The target is a protein from Burkholderiales that contains a regulator of ribonuclease activity B domain, and the sequence here may cover only one domain. The binder is a nanobody.

Target sequence: MITRQDMVELFADMKQNAPWDSDKPLLWGYFFSDQDKAKLERAAPLLQARGYQVVGVFDSKPDSETPALWWLHVEKVEEHTVETLDVRNQEFYKFAEEQQIETYDGMDVGPAPK

Starting nanobody: QVQLVESGGGLVQAGGSLRLSCAASESISSFRFVGWFRQAPGPEREFVATIDMRFDDTYYRNSVKGRFTISRDNAKNTVYLQMNNMKPEDTAVYYCAARGRIFSAGSGGNDYWGQGTQVTVSS

Backbone model:
Amino acid sequence: MITRQDMVELFADMKQNAPWDSDKPLLWGYFFSDQDKAKLERAAPLLQARGYQVVGVFDSKPDSETPALWWLHVEKVEEHTVETLDVRNQEFYKFAEEQQIETYDGMDVGPAPK
Amino acid sequence: QVQLVESGGGLVQAGGSLRLSCAASESISSFRFVGWFRQAPGPEREFVATIDMRFDDTYYRNSVKGRFTISRDNAKNTVYLQMNNMKPEDTAVYYCAARGRIFSAGSGGNDYWGQGTQVTVSS
Repeated sequence: MITRQDMVELFADMKQNAPWDSDKPLLWGYFFSDQDKAKLERAAPLLQARGYQVVGVFDSKPDSETPALWWLHVEKVEEHTVETLDVRNQEFYKFAEEQQIETYDGMDVGPAPK
Repeated sequence: QVQLVESGGGLVQAGGSLRLSCAASESISSFRFVGWFRQAPGPEREFVATIDMRFDDTYYRNSVKGRFTISRDNAKNTVYLQMNNMKPEDTAVYYCAARGRIFSAGSGGNDYWGQGTQVTVSS
């Protein structure tokens, strides 16, 4: 599971090493994974109704010998603190459990669109 | 786990060109940033170039601006570094790096690194 300490380290690394300005609202991406693409496709409109933009559902390992693993990628321009991001992660673990999605697989972050 | 494989390194004369490739084991578009670092003789890797995979914005170390170009080909799941007008000071091991998602408790950060490819520029 993603911990609060992982969020502390994320913010420290971003402040120190990001090649872009981290002082404004950022585009946060959130990822869910499952071997069953249809679960993710059903979850996408639920997240959209909660205010997230759906980027898509895509094959995470397009050239792999292993079985397909699909990702649902949603995103939102927002500000976070360690505390608010930790709360968001707990909400998404609960959402994954409720939708019987195998994994809430984490987040990324970068500049909002120009 | 994400694996990154660099290719295209080698020996080149000053003023020449090389193109490095970085192929990924997972969809490259799932990473927010993919880029290149290099390590010359000495203790530290230095930033060279990165591309924002979501919006195609590019960022460069000042000493390579105008000479190096980062690009991607999503169909081939590959990021490229075109290095033109090369100089002896560009000699280094070049590493592909991807800033991934945070996947599990205790991992801290999600930078993924290739094994590196040697680039040597002779005068």

The site spans strands carrying target F31, W71, E75 and D105 to G110, a helical stretch with L10, D13 and N17, and loops with P19, W20 and P111. Numbering runs sequentially along each chain, without an antibody scheme. All structures and binding effects are computed, not measured. Each mutant is built from the incumbent, the best design so far, and compared with it.

## Mutant 1

Problem: Binder R32, in CDR1, lies against target D108 and G110 and hydrogen-bonds to the P111 backbone. What happens to binding with R32→I?

Solution: Predicted binding gets much weaker, and no reliable pose emerges. Isoleucine probably lacks the reach and polarity that this acidic spot favors.

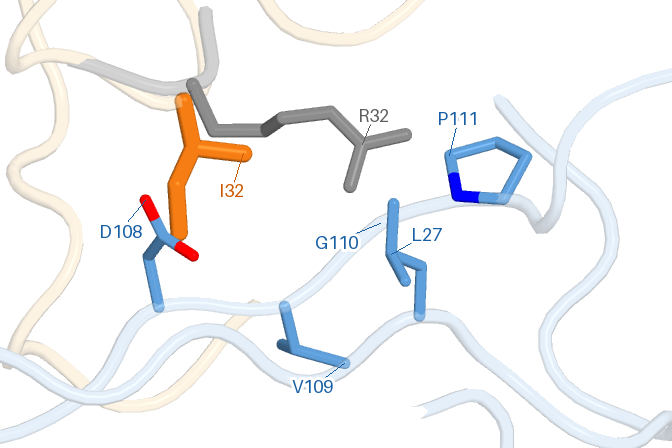
R32→I overlaid on the earlier pose near target D108, G110 and P111, with the old side chain gray, the new one orange and target residues blue. The close-ups each come from a single predicted structure, whose polar contacts are dashed; the text counts only contacts that most of the models share.

## Mutant 2

Problem: Binder F33, in CDR1, nestles against target W20, G110 and P111. Should F33→H be avoided?

Solution: Yes, predicted binding drops, and the pose is uncertain. A smaller, more polar ring may suit this nonpolar patch less well.

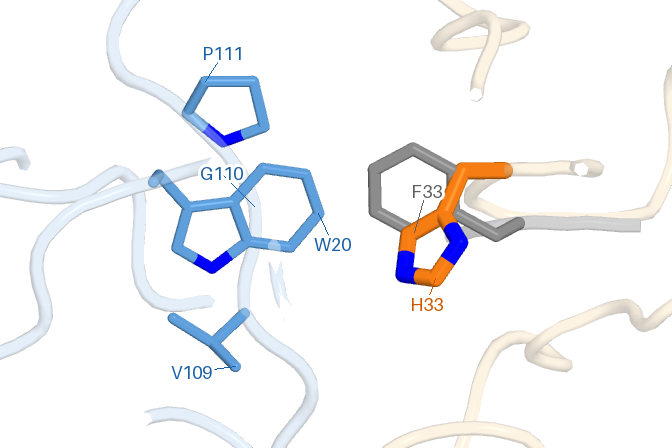
F33→H beside target W20, G110 and P111.

## Mutant 3

Problem: Binder R32 touches target D108, G110 and P111, while F103 in CDR3 touches target D105. Would R32→Q/F103→Y bind better or worse than the incumbent?

Solution: Far worse, by prediction, with no dependable pose. Losing arginine's charge is a plausible cause, as in mutant 1, but the added hydroxyl could also contribute.

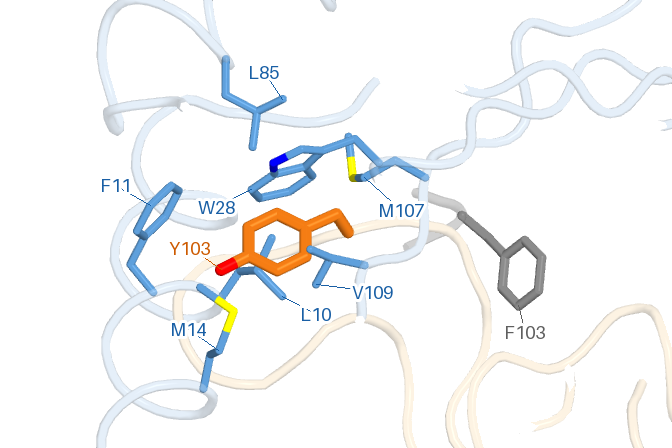
F103→Y overlaid on the earlier pose near target L10, M107 and V109.

## Mutant 4

Problem: Binder R54, in CDR2, touches target V55 and forms a salt bridge with E75. Binder G108, in CDR3, grazes target D6. What does R54→N/G108→N do to binding?

Solution: Modelled binding weakens sharply, and the pose is unresolved. Short, neutral asparagine cannot form the salt bridge, though losing glycine's flexibility may also matter.

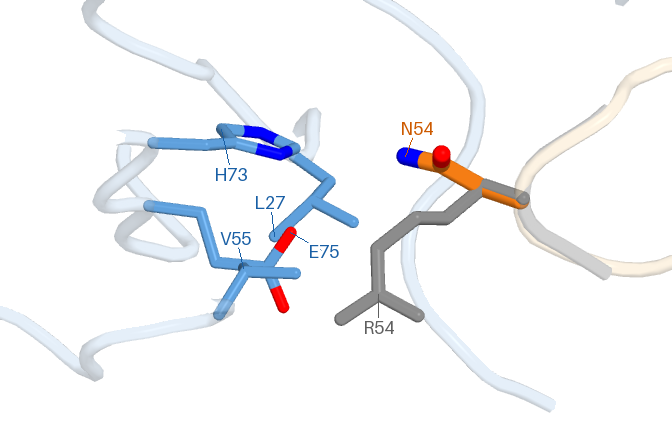
R54→N near target V55 and E75.

## Mutant 5

Problem: Binder E26, in CDR1, rests against target K61 and W71, and binder R54 pairs with target E75. Should E26→N/R54→M be avoided?

Solution: Yes, predicted binding falls steeply, leaving no trustworthy pose. Methionine is long but uncharged, which hints that length is insufficient at 54, although E26 changes too.

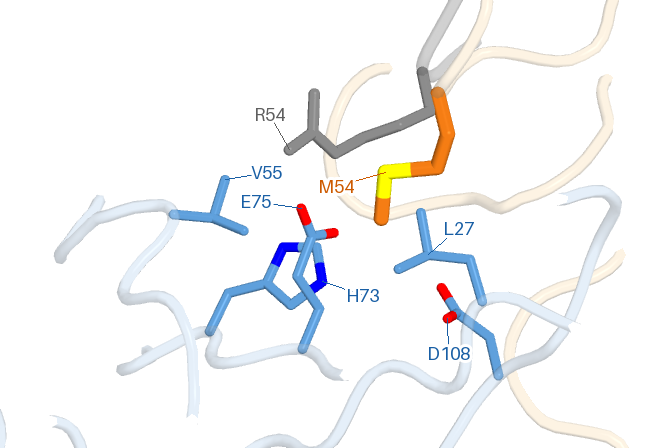
R54→M overlaid on the earlier pose near target V55 and E75.

## Mutant 6

Problem: In CDR3, binder G100 brushes target M107, and binder D111 sits near the like charge of target D13. Would G100→P/D111→W bind better or worse?

Solution: Far better, by prediction, and it becomes the incumbent. W111 meets target N17, while P100 makes no stable contact. The pose shifts: binder R32 gains a salt bridge to target D108, binder R99 hydrogen-bonds to the target V109 backbone, and binder I102 reaches target F31. Binder S30 leaves target W71, and R32 leaves target G110 and P111. Relieved repulsion and a stiffer loop are both plausible explanations.

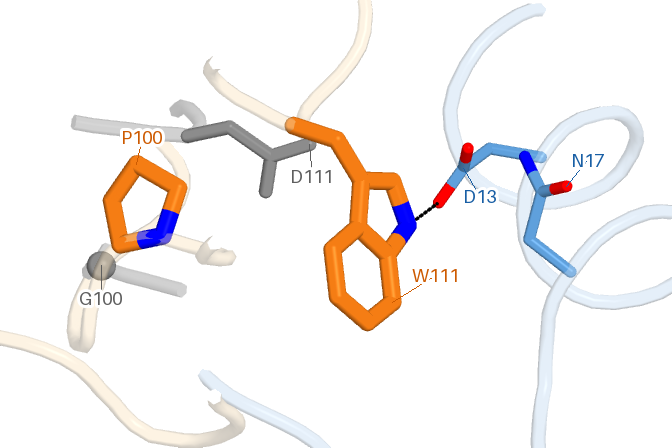
G100→P/D111→W with target D13 and N17.

## Mutant 7

Problem: Binder F33 now lies against target P19 and W20. What happens with F33→Y?

Solution: Predicted binding gets weaker. Y33 touches and hydrogen-bonds to target W20, while binder R99 trades its bond to target V109 for a salt bridge with D13. As with histidine, added polarity seems unwelcome here.

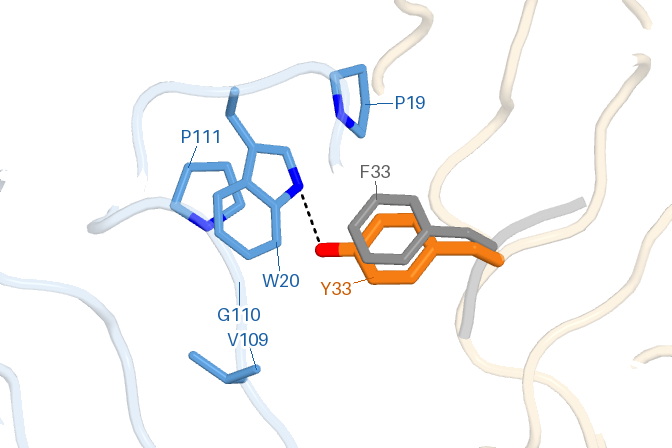
F33→Y beside target P19 and W20.

## Mutant 8

Problem: In CDR3, binder R99 bonds to the target V109 backbone, and binder I102 contacts target F31, W71, D105 and G106. Should R99→A/I102→L be avoided?

Solution: Yes, computed binding drops. L102 keeps those neighbors and adds target M107, but A99 has no lasting contact. The missing arginine is the likelier cause, though it is not isolated.

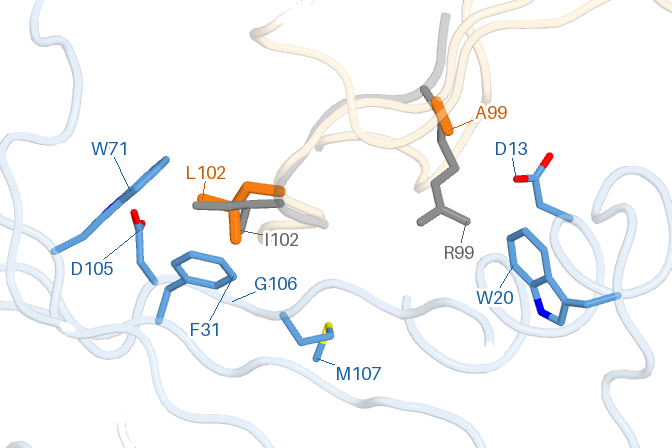
R99→A/I102→L with target D13, F31, W71 and M107.

## Mutant 9

Problem: Binder R54 pairs with target E75, and binder R99 bonds to target V109. Would R54→K/R99→N bind better or worse?

Solution: Much worse, in the model, with no settled pose. Lysine keeps the charge but lacks arginine's forked hydrogen-bonding tip, and asparagine may be too short. Either could be responsible.

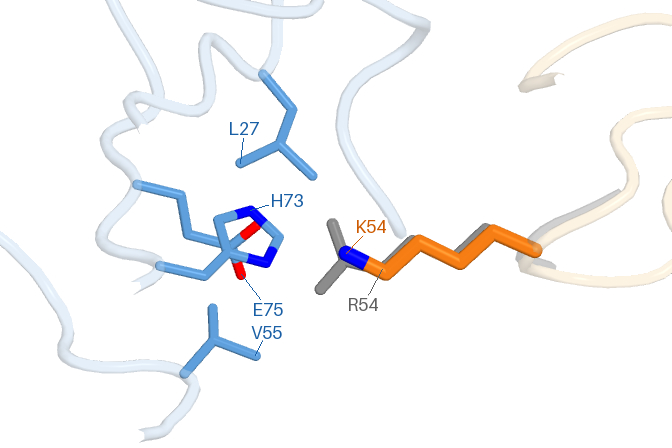
R54→K overlaid on the earlier pose near target E75.

## Mutant 10

Problem: Binder R54 pairs with target E75, and binder I102 sits against target F31 and W71. What follows from R54→Y/I102→Y?

Solution: Predicted binding gets far weaker, without a credible pose. One tyrosine removes a positive charge, and the other may crowd the target's aromatic rings.

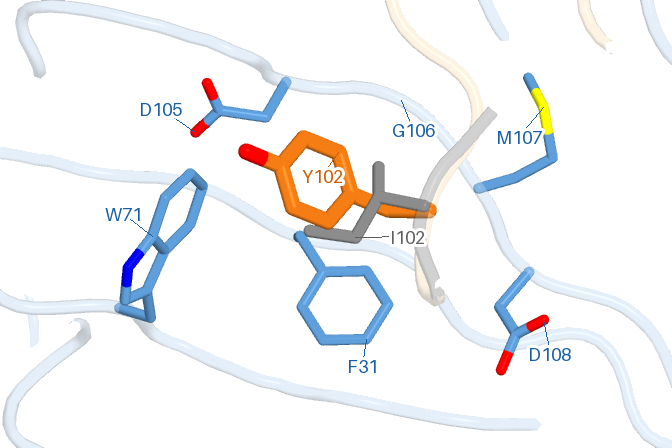
I102→Y near target F31, W71 and G106.

## Mutant 11

Problem: Binder R101, in CDR3, only skims target F31, H73, M107 and D108, while binder R54 holds target E75. Should R54→N/R101→Y be avoided?

Solution: Yes, expected binding drops heavily, and the pose is undetermined. Removing two positive charges probably suits this acidic surface poorly.

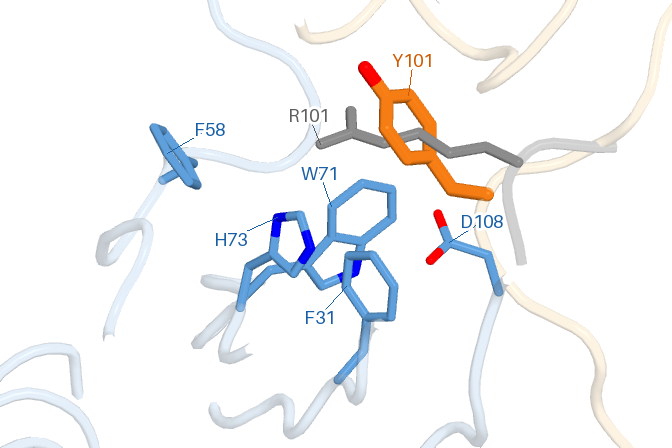
R101→Y near target F31, H73 and D108.

## Mutant 12

Problem: Binder F55, in CDR2, leans on target L27, and binder R99 bonds to target V109. Would F55→Y/R99→A bind better or worse?

Solution: Far worse, by prediction. Y55 still meets target L27, and binder W113 gains target N17, but A99 loses the backbone bond. The drop exceeds that of mutant 8, which shares R99→A, so the hydroxyl may carry its own cost.

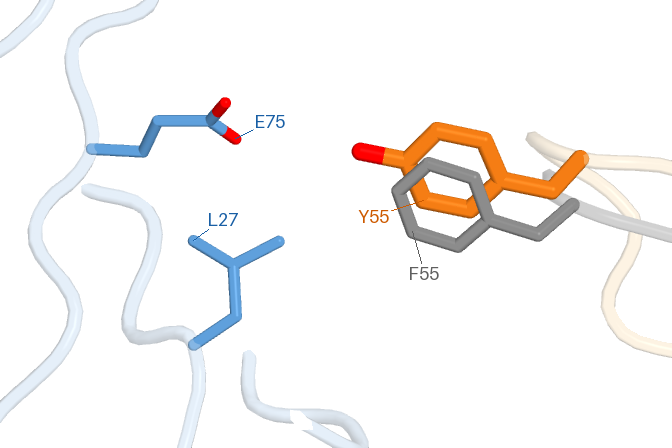
F55→Y beside target L27 and E75.

## Mutant 13

Problem: Binder Y59, in CDR2, covers target P19, and binder G106, in CDR3, grazes target D6. What happens with Y59→R/G106→R?

Solution: Modelled binding gets weaker. R59 only brushes target P19, and R106 only brushes target D105. Positive charges that find no firm partner apparently cannot make up for a ring resting on proline.

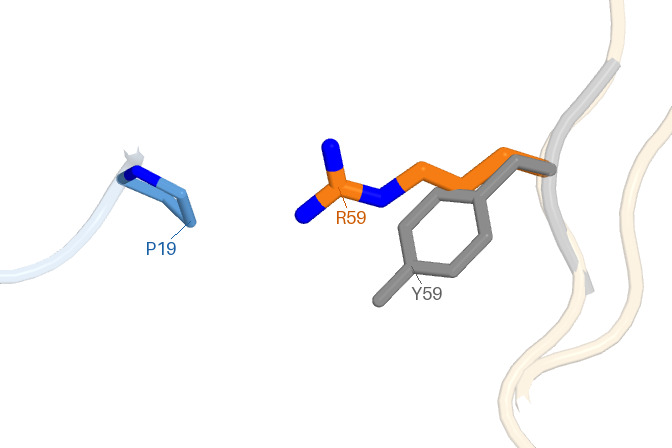
Y59→R beside target P19, with the old binder overlaid on the new pose.

## Mutant 14

Problem: Binder I102 contacts target F31, W71, D105 and G106, while binder G109, in CDR3, has no regular partner. Should I102→T/G109→R be avoided?

Solution: Yes, predicted binding drops. T102 keeps only target F31, R109 finds no stable contact, and binder F103 loses target L10. Threonine is probably too small and polar for this patch.

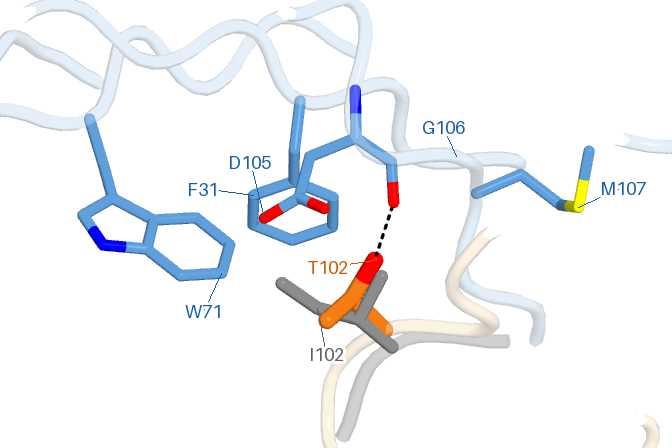
I102→T near target F31 and W71.

## Mutant 15

Problem: Binder R99 bonds to target V109, and binder I102 lies against target F31 and W71. Would R99→N/I102→L bind better or worse?

Solution: Much worse, as computed, with no reliable pose. It differs from mutant 8 only at 99, so asparagine appears costlier than alanine here, perhaps because its polar group goes unpaired.

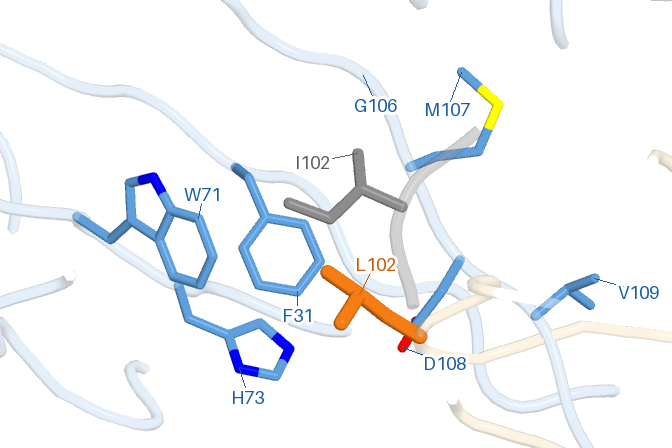
I102→L overlaid on the earlier pose near target F31, W71 and M107.

## Mutant 16

Problem: Binder W111 rests against target N17. What happens with W111→S?

Solution: Nothing really; predicted binding is roughly unchanged, and the incumbent stays. S111 grazes target D13, and binder R99 switches from target V109 to a salt bridge with D13. The large ring seems dispensable, so mutant 6 probably gained from removing aspartate, adding proline, or both.

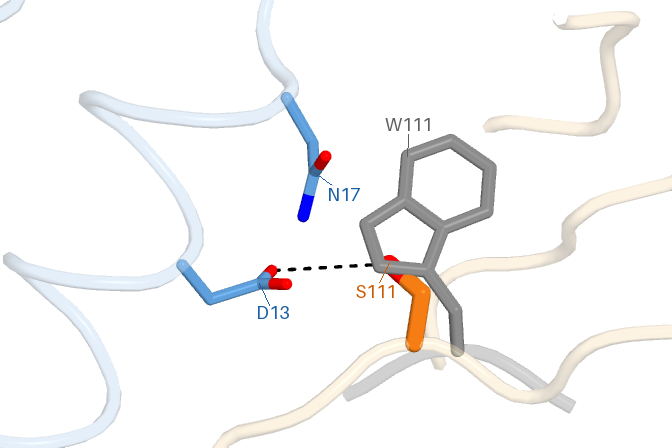
W111→S near target D13 and N17.

## Mutant 17

Problem: Binder F33 spans target P19 and W20. Should F33→V be avoided?

Solution: Yes, modelled binding falls sharply. V33 retains only target W20, and binder R99 loses its bond to target V109, although binder Y59 gains target P111. Valine fares worse than either ring replacement, suggesting that this position needs a broad, flat side chain.

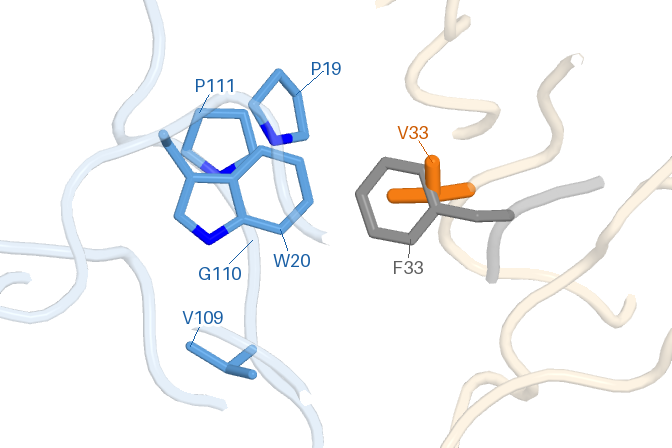
F33→V beside target P19 and W20.

## Mutant 18

Problem: Binder R99 bonds to target V109, and binder R101 skims target F31, H73, M107 and D108. Would R99→Y/R101→P bind better or worse?

Solution: Far worse, by prediction. Y99 merely brushes target L10 and D13, P101 remains in faint contact, and binder I102 loses target G106. Two charges and the backbone bond disappear, and proline may also distort the loop.

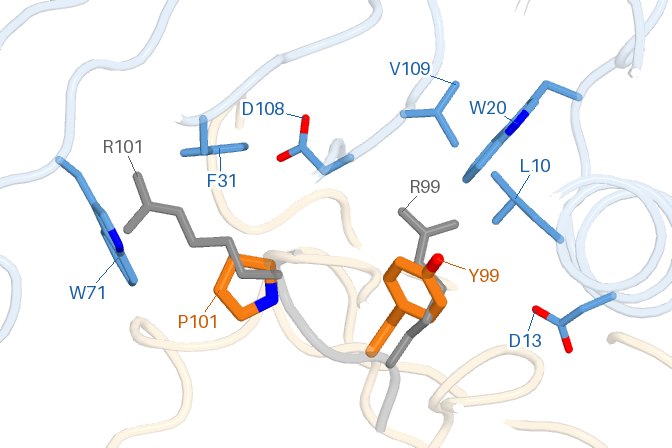
R99→Y/R101→P with target D13, F31, D108 and V109.

## Mutant 19

Problem: Binder A105, in CDR3, touches target M1 and I2. What happens with A105→P?

Solution: Predicted binding improves, making this the incumbent. P105 sits against target I2, M7 and M107. Binder F33, Y59 and F103 gain contacts with target G110, P111 and D108, respectively. Proline probably fills the nonpolar patch better and may steady the loop.

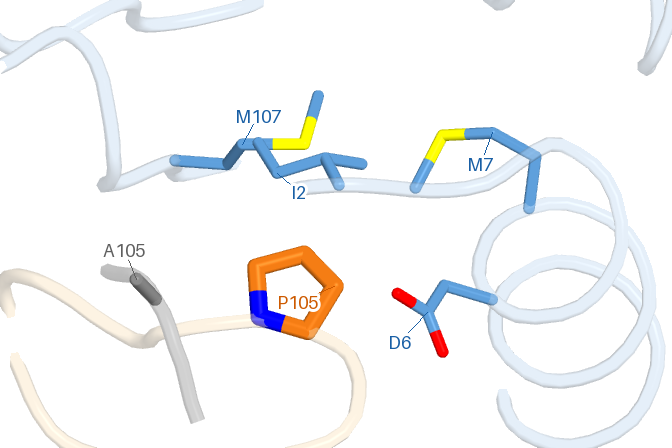
A105→P near target I2, M7 and M107, with the old binder overlaid on the new pose.

## What the target wants

The best design carries G100→P/A105→P/D111→W. It is predicted to bind far better than the starting nanobody, with moderate confidence in the interface.

Final nanobody: QVQLVESGGGLVQAGGSLRLSCAASESISSFRFVGWFRQAPGPEREFVATIDMRFDDTYYRNSVKGRFTISRDNAKNTVYLQMNNMKPEDTAVYYCAARPRIFSPGSGGNWYWGQGTQVTVSS

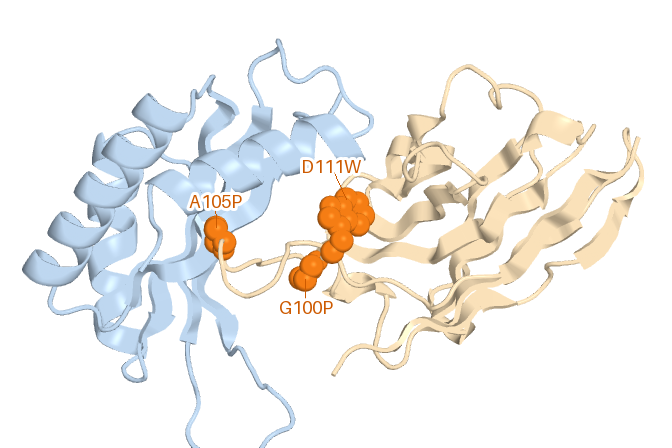
The final complex, with the target pale blue, the binder pale orange and the side chains that differ from the start as orange spheres.

The predictions favor binder arginines facing the target's acids: R32 at D108, R54 at E75, and R99 at D108 and the V109 backbone. Only R32 is replaced alone, so the case for the others is less direct.

They also favor well-fitted nonpolar side chains. Binder F33 needs its plain aromatic ring against target W20, G110 and P111. Binder F55 covers target L27, and binder Y59 covers target P19. In CDR3, I102 fits against target F31 and W71, F103 lies by target L10 and pairs backbones with M107, and P105 meets target I2, M7 and M107.

Binder position 111 accepts tryptophan or serine, and the models favor either, together with P100, over the original aspartate and glycine. They argue against shrinking F33 or making it polar, removing the paired arginines, adding unpartnered ones and, probably, placing an acid beside target D13.